The HigB-2 site posed a problem of mixed chemistry: a binder had to cover aliphatic and aromatic side chains on the target's strands and helices while also satisfying the polar groups around them. HigB-2 is a bacterial toxin, and the starting binder was an 81-residue helical miniprotein. All structures and binding effects here are a structure prediction model's informed guesses, not measurements.

Target: MKSIFVESTIFEKYRESYLTDDEFSLFQAELMSDPKKGEVIQGTGGLRKIRVAGKDKGKRGGSRVIYYFLDDLQRFYLLTIYSKNEMSDLTADQKKQLKAFMEAWRNEQS

Starting binder: DLNKLLIDFFGLLVQFFILSNKSDTSEERREKRKKIFESQFEEFRSLLEIFEKSPDISEKTLKIAEEAYDIWKKKLAELMQ

Computed backbone of the complex, before any changes:
Amino acid sequence: MKSIFVESTIFEKYRESYLTDDEFSLFQAELMSDPKKGEVIQGTGGLRKIRVAGKDKGKRGGSRVIYYFLDDLQRFYLLTIYSKNEMSDLTADQKKQLKAFMEAWRNEQS
Amino acid sequence: DLNKLLIDFFGLLVQFFILSNKSDTSEERREKRKKIFESQFEEFRSLLEIFEKSPDISEKTLKIAEEAYDIWKKKLAELMQ
């Protein structure tokens, strides 16, 4: 049986810097109850960004997770985690490249 | 596992784009970002080498990965100037 959550190595490496185990468990439960809660990043083919309260901070002062929800398998792919002050706008070219990779990856899933 | 390799690559790509768009306000911050980029570039190179040797990676996916690698090289060269 495959995991409901698949973590990229980058996410796995940095998660503990942003979230305690308890905070991560709450985040996972939140996603399972509302998989599409994260805002779609337009132009990326379905990547989502969600604010996560961590290290006793509110969501505004906490972290962001970039993820993809594959509805057919009911599976979350947790791609990266970063702090609020590390976020910048993705350019149109960057969104296009992410979309191209998303589409290629989805085709390899079928 | 091909799916895990693709997800790892995807995560590195997203992280690279998020970091590459920030402006540096000091030489200290620029140097910190350069070190991060250099470290992640080596991880990226390692994954690309695996993709190039894998019969299960589509040509389309490999071309996308190679294109991202070229963008990363250019960004790192800019930071070294």

Each variant was built on the best design so far, called the reference. Swapped residues always belong to the binder, and the partners they touch belong to the target.

### Variant 1

I7V, F9L and K22R changed first-helix Ile7, which lay against target Ser8, Tyr77, Leu79 and Trp105; Phe9, against Phe101; and loop residue Lys22, bonded to Asn85's backbone. With these installed, the binder was predicted to be equivalent, so the reference stayed. Val7 traded Leu79 for Val6, Leu9 kept Phe101, and Arg22 lost the hydrogen bond. Smaller hydrophobes apparently sufficed.

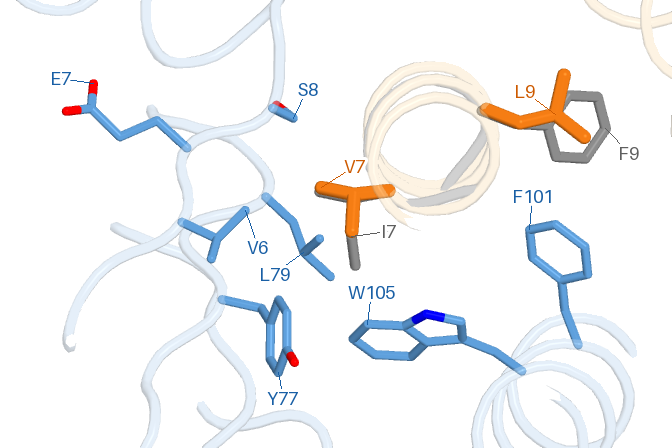
I7V and F9L near target Tyr77, Leu79, Phe101 and Trp105, with old side chains gray, new ones orange and target residues blue. Only one of the repeated predictions is pictured each time, with dashes for its possible hydrogen bonds; the text counts only contacts that most of the models share.

### Variant 2

N3R, D8P and F17K replaced Asn3, hydrogen-bonded to target Trp105 and Gln109; Asp8, bonded to Thr9; and Phe17, resting on Gln94, Gln97 and Leu98. The modelled binder badly underperformed the reference. No reliable placement emerged, though proline would plausibly both disrupt the helix and remove the Thr9 bonds.

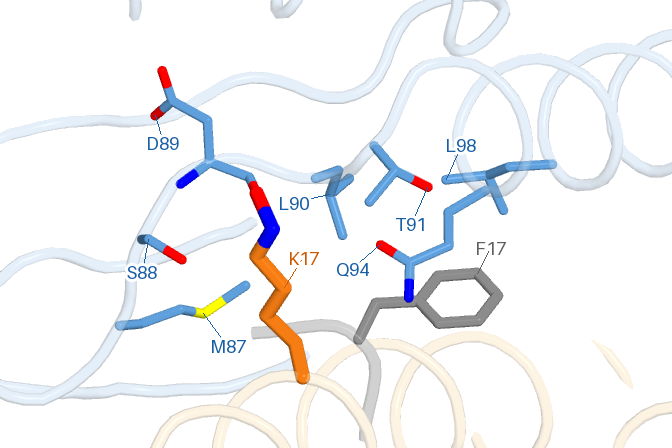
F17K near target Leu90, Gln94 and Leu98.

### Variant 3

I7D, D8L and T61S altered Ile7 on its hydrophobic patch, Asp8 at target Thr9, and third-helix Thr61, bonded to Glu108. They left the predicted hold far looser, without a trustworthy complex. Burying a carboxylate is costly and leucine cannot replace Asp8's hydrogen bonds, so either could have contributed.

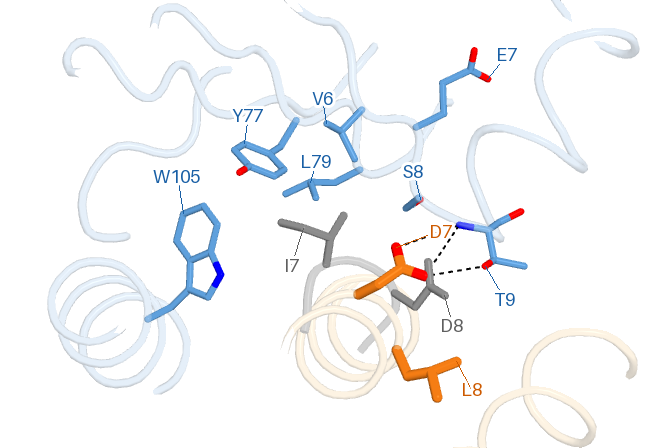
I7D and D8L near target Thr9, Tyr77, Leu79 and Trp105.

### Variant 4

I7F and F17N replaced Ile7, beside target Tyr77, Leu79 and Trp105, and Phe17, beside Gln94, Gln97 and Leu98. In this variant, computed binding was stronger, and it became the reference. Phe7 kept the old partners and added Val6, Glu7 and Leu78, while Asn17 hydrogen-bonded to both glutamines. A ring on a broad patch and an amide among amides both made sense, but their contributions were not separated.

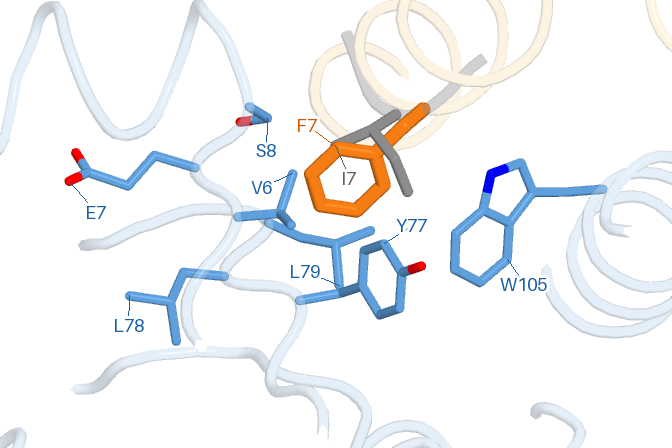
I7F near target Val6, Tyr77, Leu78, Leu79 and Trp105.

### Variant 5

L2K, N3V and T61V changed Leu2 and Asn3, which only grazed the target, and Thr61, which touched Ala104 and bonded to Glu108. The predicted result was a far inferior binder. Lys2 formed a salt bridge with Glu108, but Val61, lacking a hydroxyl, touched Phe101 instead, and binder Ser58 lost its backbone bond to Glu108. Those losses may have outweighed the charge pair.

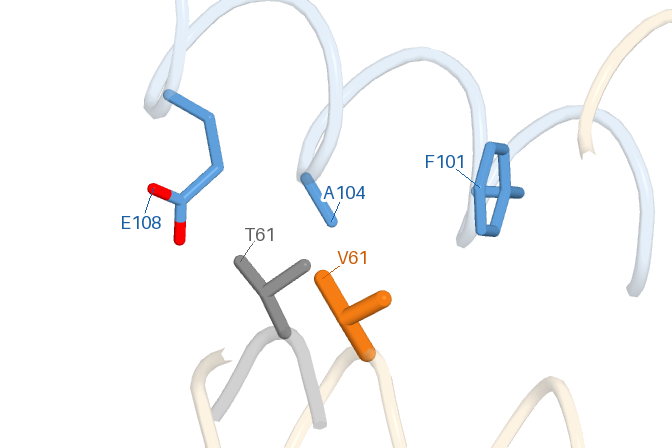
T61V near target Phe101, Ala104 and Glu108.

### Variant 6

L6I, N21Y and I64L replaced Leu6, against target Glu108; Asn21, bonded to Gln94 and Asp89's backbone; and Ile64, on Ala100 and Phe101. The modelled binder performed like the reference, which was retained. Ile6 added Phe101 and Trp105, Leu64 kept its partners, and Tyr21 lay against Ser88. New packing perhaps offset the lost hydrogen bonds.

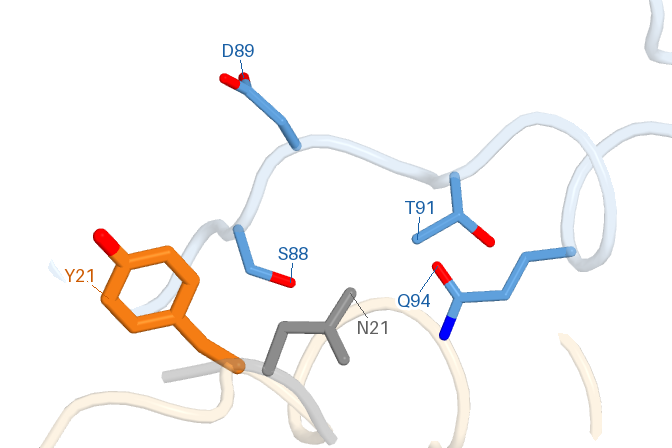
N21Y near target Ser88, Asp89 and Gln94.

### Variant 7

N3L, F9W and L13F changed peripheral Asn3, Phe9 on target Phe101, and Leu13 on Gln97, Leu98 and Phe101. The expected grip became much looser. Leu3 reached Glu108 and Gln109 and Trp9 kept Phe101, but Phe13 lost it, and binder Asn17 no longer bonded to Gln97. Larger rings on neighbouring helical turns may have crowded this face.

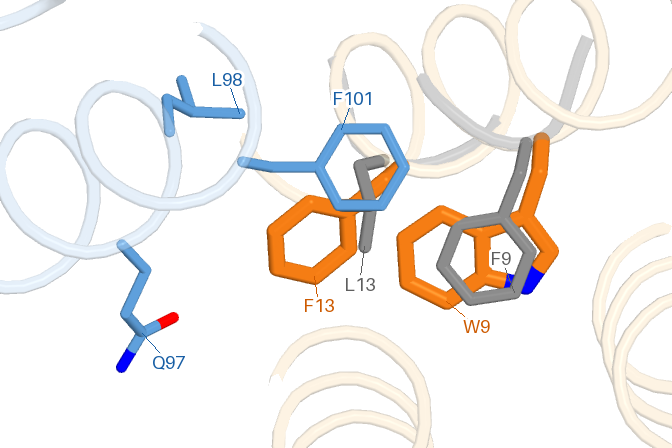
L13F and F9W near target Gln97, Leu98 and Phe101.

### Variant 8

Q15K, S58T and A68I replaced Gln15, against target Ile10 and Thr80; loop residue Ser58, bonded to Glu108; and third-helix Ala68, against Gln97. Predicted binding was stronger, making this the new reference. Lys15 bonded to Ile81's backbone, Thr58 added packing while keeping its Glu108 bonds, and Ile68 reached Phe101. Binder Trp72 also gained a bond to Gln97. Any of these could have helped.

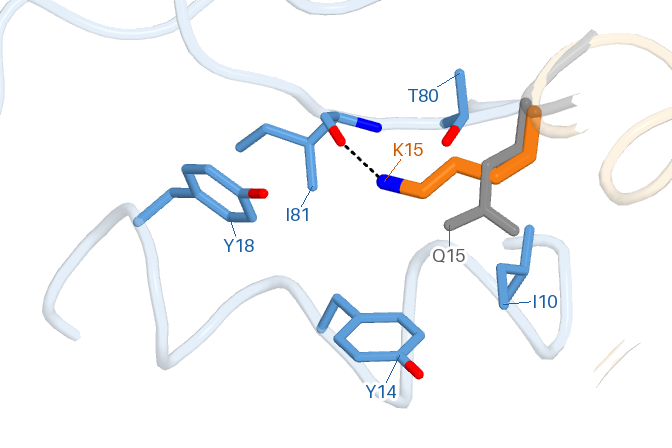
Q15K near target Ile10, Thr80 and Ile81.

### Variant 9

K4Q, I18S and K22V changed Lys4, hardly in contact; Ile18, on target Tyr82 and Met87; and Lys22, at Asn85. With them, the binder was expected to be much inferior. Gln4 bonded to Glu7's backbone, but Ser18 lost Tyr82, Val22 lost Asn85, and binder Lys15 lost its Ile81 bond. Serine was probably too small and polar to cover Tyr82.

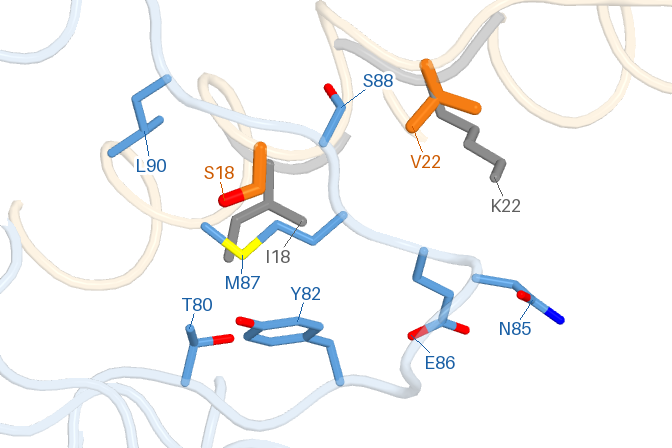
I18S and K22V near target Tyr82, Asn85 and Met87.

### Variant 10

K4R, I18K and D56P replaced Ile18, on target Tyr82 and Met87, and the marginal Lys4 and Asp56. The binder fell far short of the reference in the prediction. Its position was too uncertain to read contacts, though a charge at hydrophobic position 18 was a suspect.

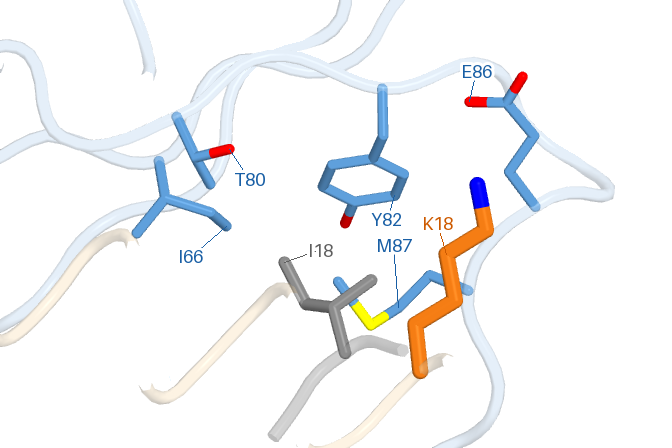
I18K near target Ile66, Tyr82 and Met87.

### Variant 11

K15L, I18W and T61Y removed Lys15, bonded to target Ile81; Ile18, on Tyr82 and Met87; and Thr61, bonded to Glu108. The computed hold was far looser, with no dependable binding geometry. Leucine could not supply lysine's hydrogen bond, and the large rings may not have fitted.

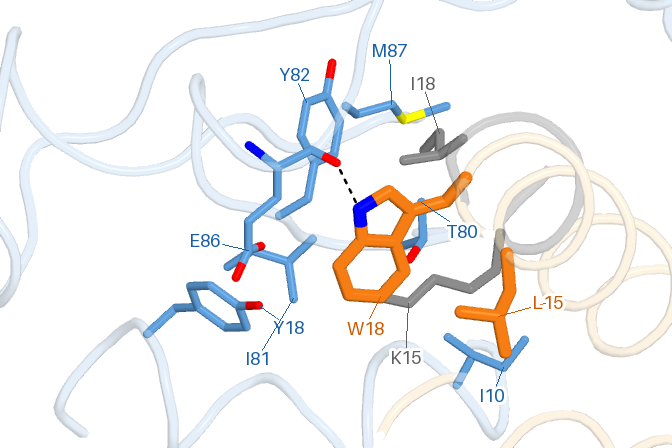
I18W and K15L near target Ile10, Ile81, Tyr82 and Met87.

### Variant 12

L2P, N3E and F10I changed peripheral Leu2, Asn3 against target Gln109, and Phe10 among Leu47, Leu79, Phe101, Met102 and Trp105. Modelled binding was much weaker. Pro2 made no lasting contact and Glu3 gained a salt bridge with Arg75, but Ile10 lost Leu47 and Trp105, suggesting an underfilled pocket.

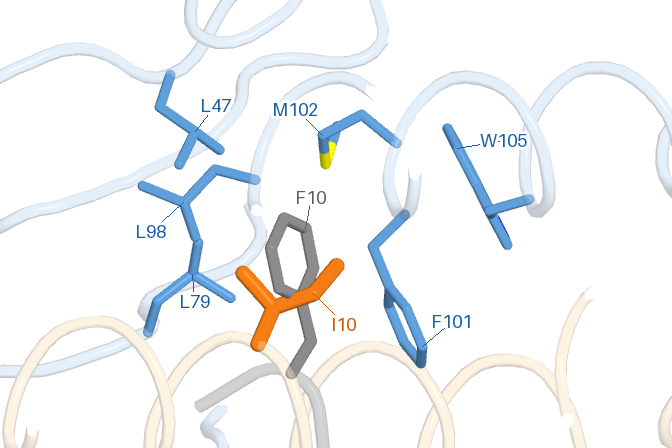
F10I near target Leu47, Leu79, Phe101, Met102 and Trp105.

### Variant 13

I18S and N21D replaced Ile18, on target Tyr82 and Met87, and Asn21, bonded to Ser88, Asp89 and Gln94. The pair gave a far inferior predicted binder. Ser18 again lost Tyr82, despite a new backbone bond with Ser88. Asp21 disengaged, perhaps because its carboxylate could not donate hydrogen bonds as the amide had.

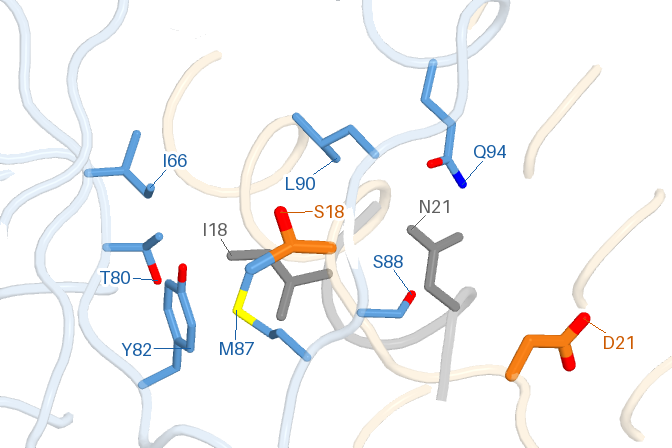
I18S and N21D near target Tyr82, Met87, Ser88 and Gln94.

### Variant 14

I18S and T58K changed Ile18, against target Tyr82 and Met87, and Thr58, at Glu108. The modelled binder greatly underperformed the reference. Lys58 kept the backbone bond to Glu108 but turned its side-chain bond to Asn107. Ser18 once more lost Tyr82, a recurring pattern that implicated this swap, though it was never tried alone.

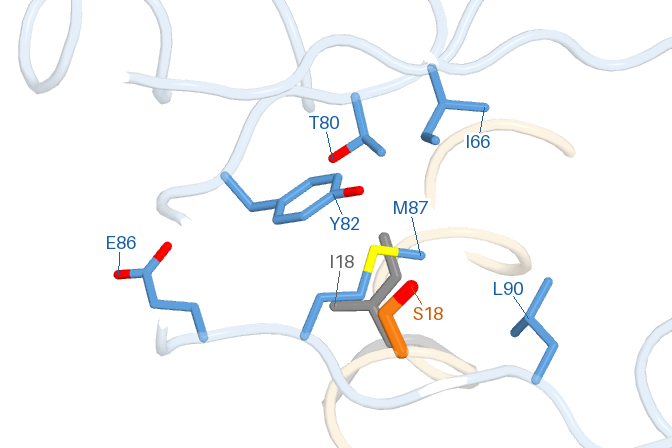
I18S near target Ile66, Tyr82 and Met87.

### Variant 15

K22V and S46K replaced Lys22, bonded to target Asn85's backbone, and second-helix Ser46, away from the interface. They left the predicted hold about as it was, and the reference stood. Val22 rested on Glu86 and Lys46 found no steady partner. The Asn85 bond seemed dispensable, making K22V an unlikely explanation for variant 9.

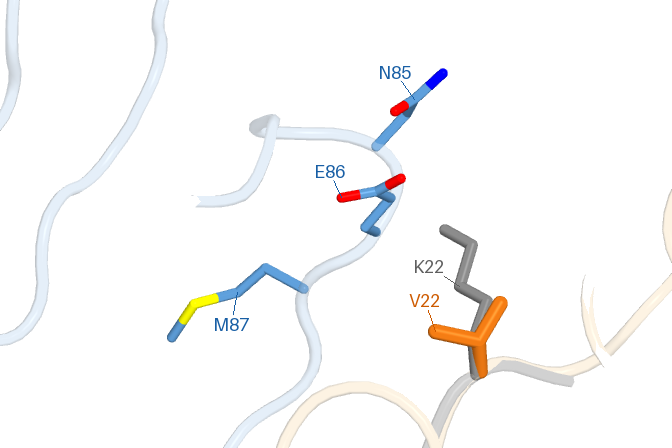
K22V near target Asn85, Glu86 and Met87.

### Variant 16

F7L, F10Y and E43M changed Phe7 on the target's strands and Trp105, Phe10 in the Leu47 pocket, and Glu43, which brushed Thr9. Computed binding was weaker. Leu7 lost Leu78, Tyr10 lost Trp105 but bonded to Leu98's backbone, and Met43 touched target Ile10. The additions apparently did not repay the lost packing.

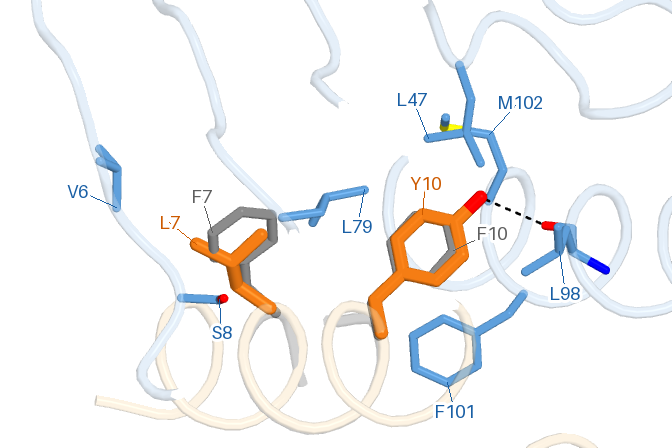
F7L and F10Y near target Leu47, Leu79, Leu98 and Phe101.

### Variant 17

F7W, D8A and I68M replaced Phe7, against target Tyr77, Leu79 and Trp105; Asp8, bonded to Thr9; and Ile68, on Gln97 and Phe101. The binder was predicted to be far inferior and could not be placed reliably. Tryptophan may have been too large, and alanine could not reproduce Asp8's bonds.

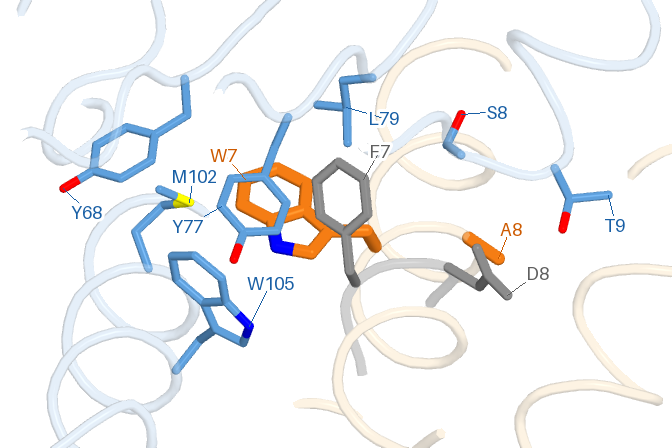
F7W and D8A near target Thr9, Tyr77, Leu79 and Trp105.

### Variant 18

S20R and W72F removed Ser20, hydrogen-bonded to target Gln94, and Trp72, bonded to Gln97. In the prediction, the binder badly underperformed the reference and had no credible docked position. Phenylalanine lacks tryptophan's NH donor and arginine needs far more room than serine, but the cause remained unresolved.

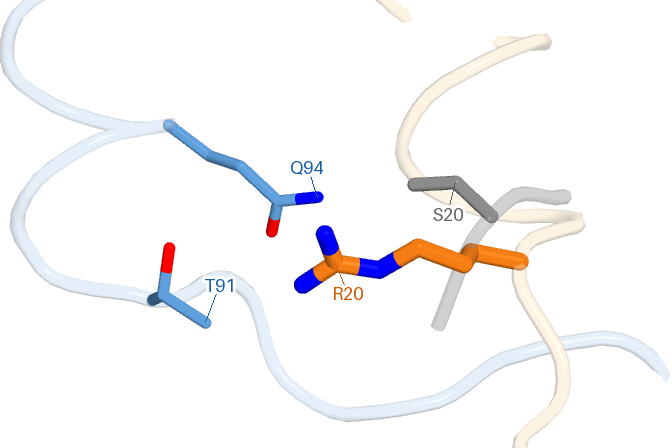
S20R near target Thr91 and Gln94.

### What the target wanted

The best design was variant 8, carrying I7F, Q15K, F17N, S58T and A68I. It was predicted to bind far better than the start, with a confidently modelled interface.

Final binder: DLNKLLFDFFGLLVKFNILSNKSDTSEERREKRKKIFESQFEEFRSLLEIFEKSPDITEKTLKIAEEIYDIWKKKLAELMQ

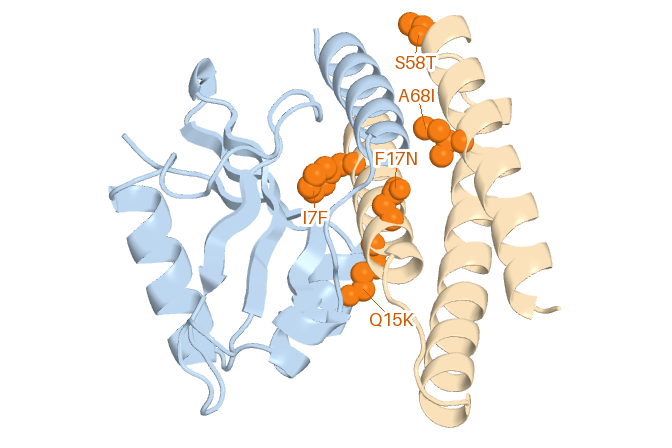
The final complex, with the target pale blue, the binder pale orange and side chains differing from the start as orange spheres.

Because swaps always came in groups, each positional preference was an inference. The predictions favored well-fitted hydrophobes along the binder's first helix: Phe7 over target Tyr77, Leu79 and Trp105, Phe10 in the Leu47 pocket, Leu13 against Leu98, and Ile18 on Tyr82 and Met87. Third-helix Ile68 extended the coverage of target Phe101.

Around that core they favored hydrogen-bonding side chains on the binder: Asp8 for target Thr9, Lys15 for Ile81's backbone, Asn17, Ser20 and Trp72 for Gln94 and Gln97, and Thr58 and Thr61 for Glu108. Binder positions 6, 22, 46 and 64 tolerated the changes tried.

The predictions argued against replacing Asp8, Ile18 or Thr61, putting charge or tryptophan on the hydrophobic anchors, and trading core packing for a peripheral salt bridge.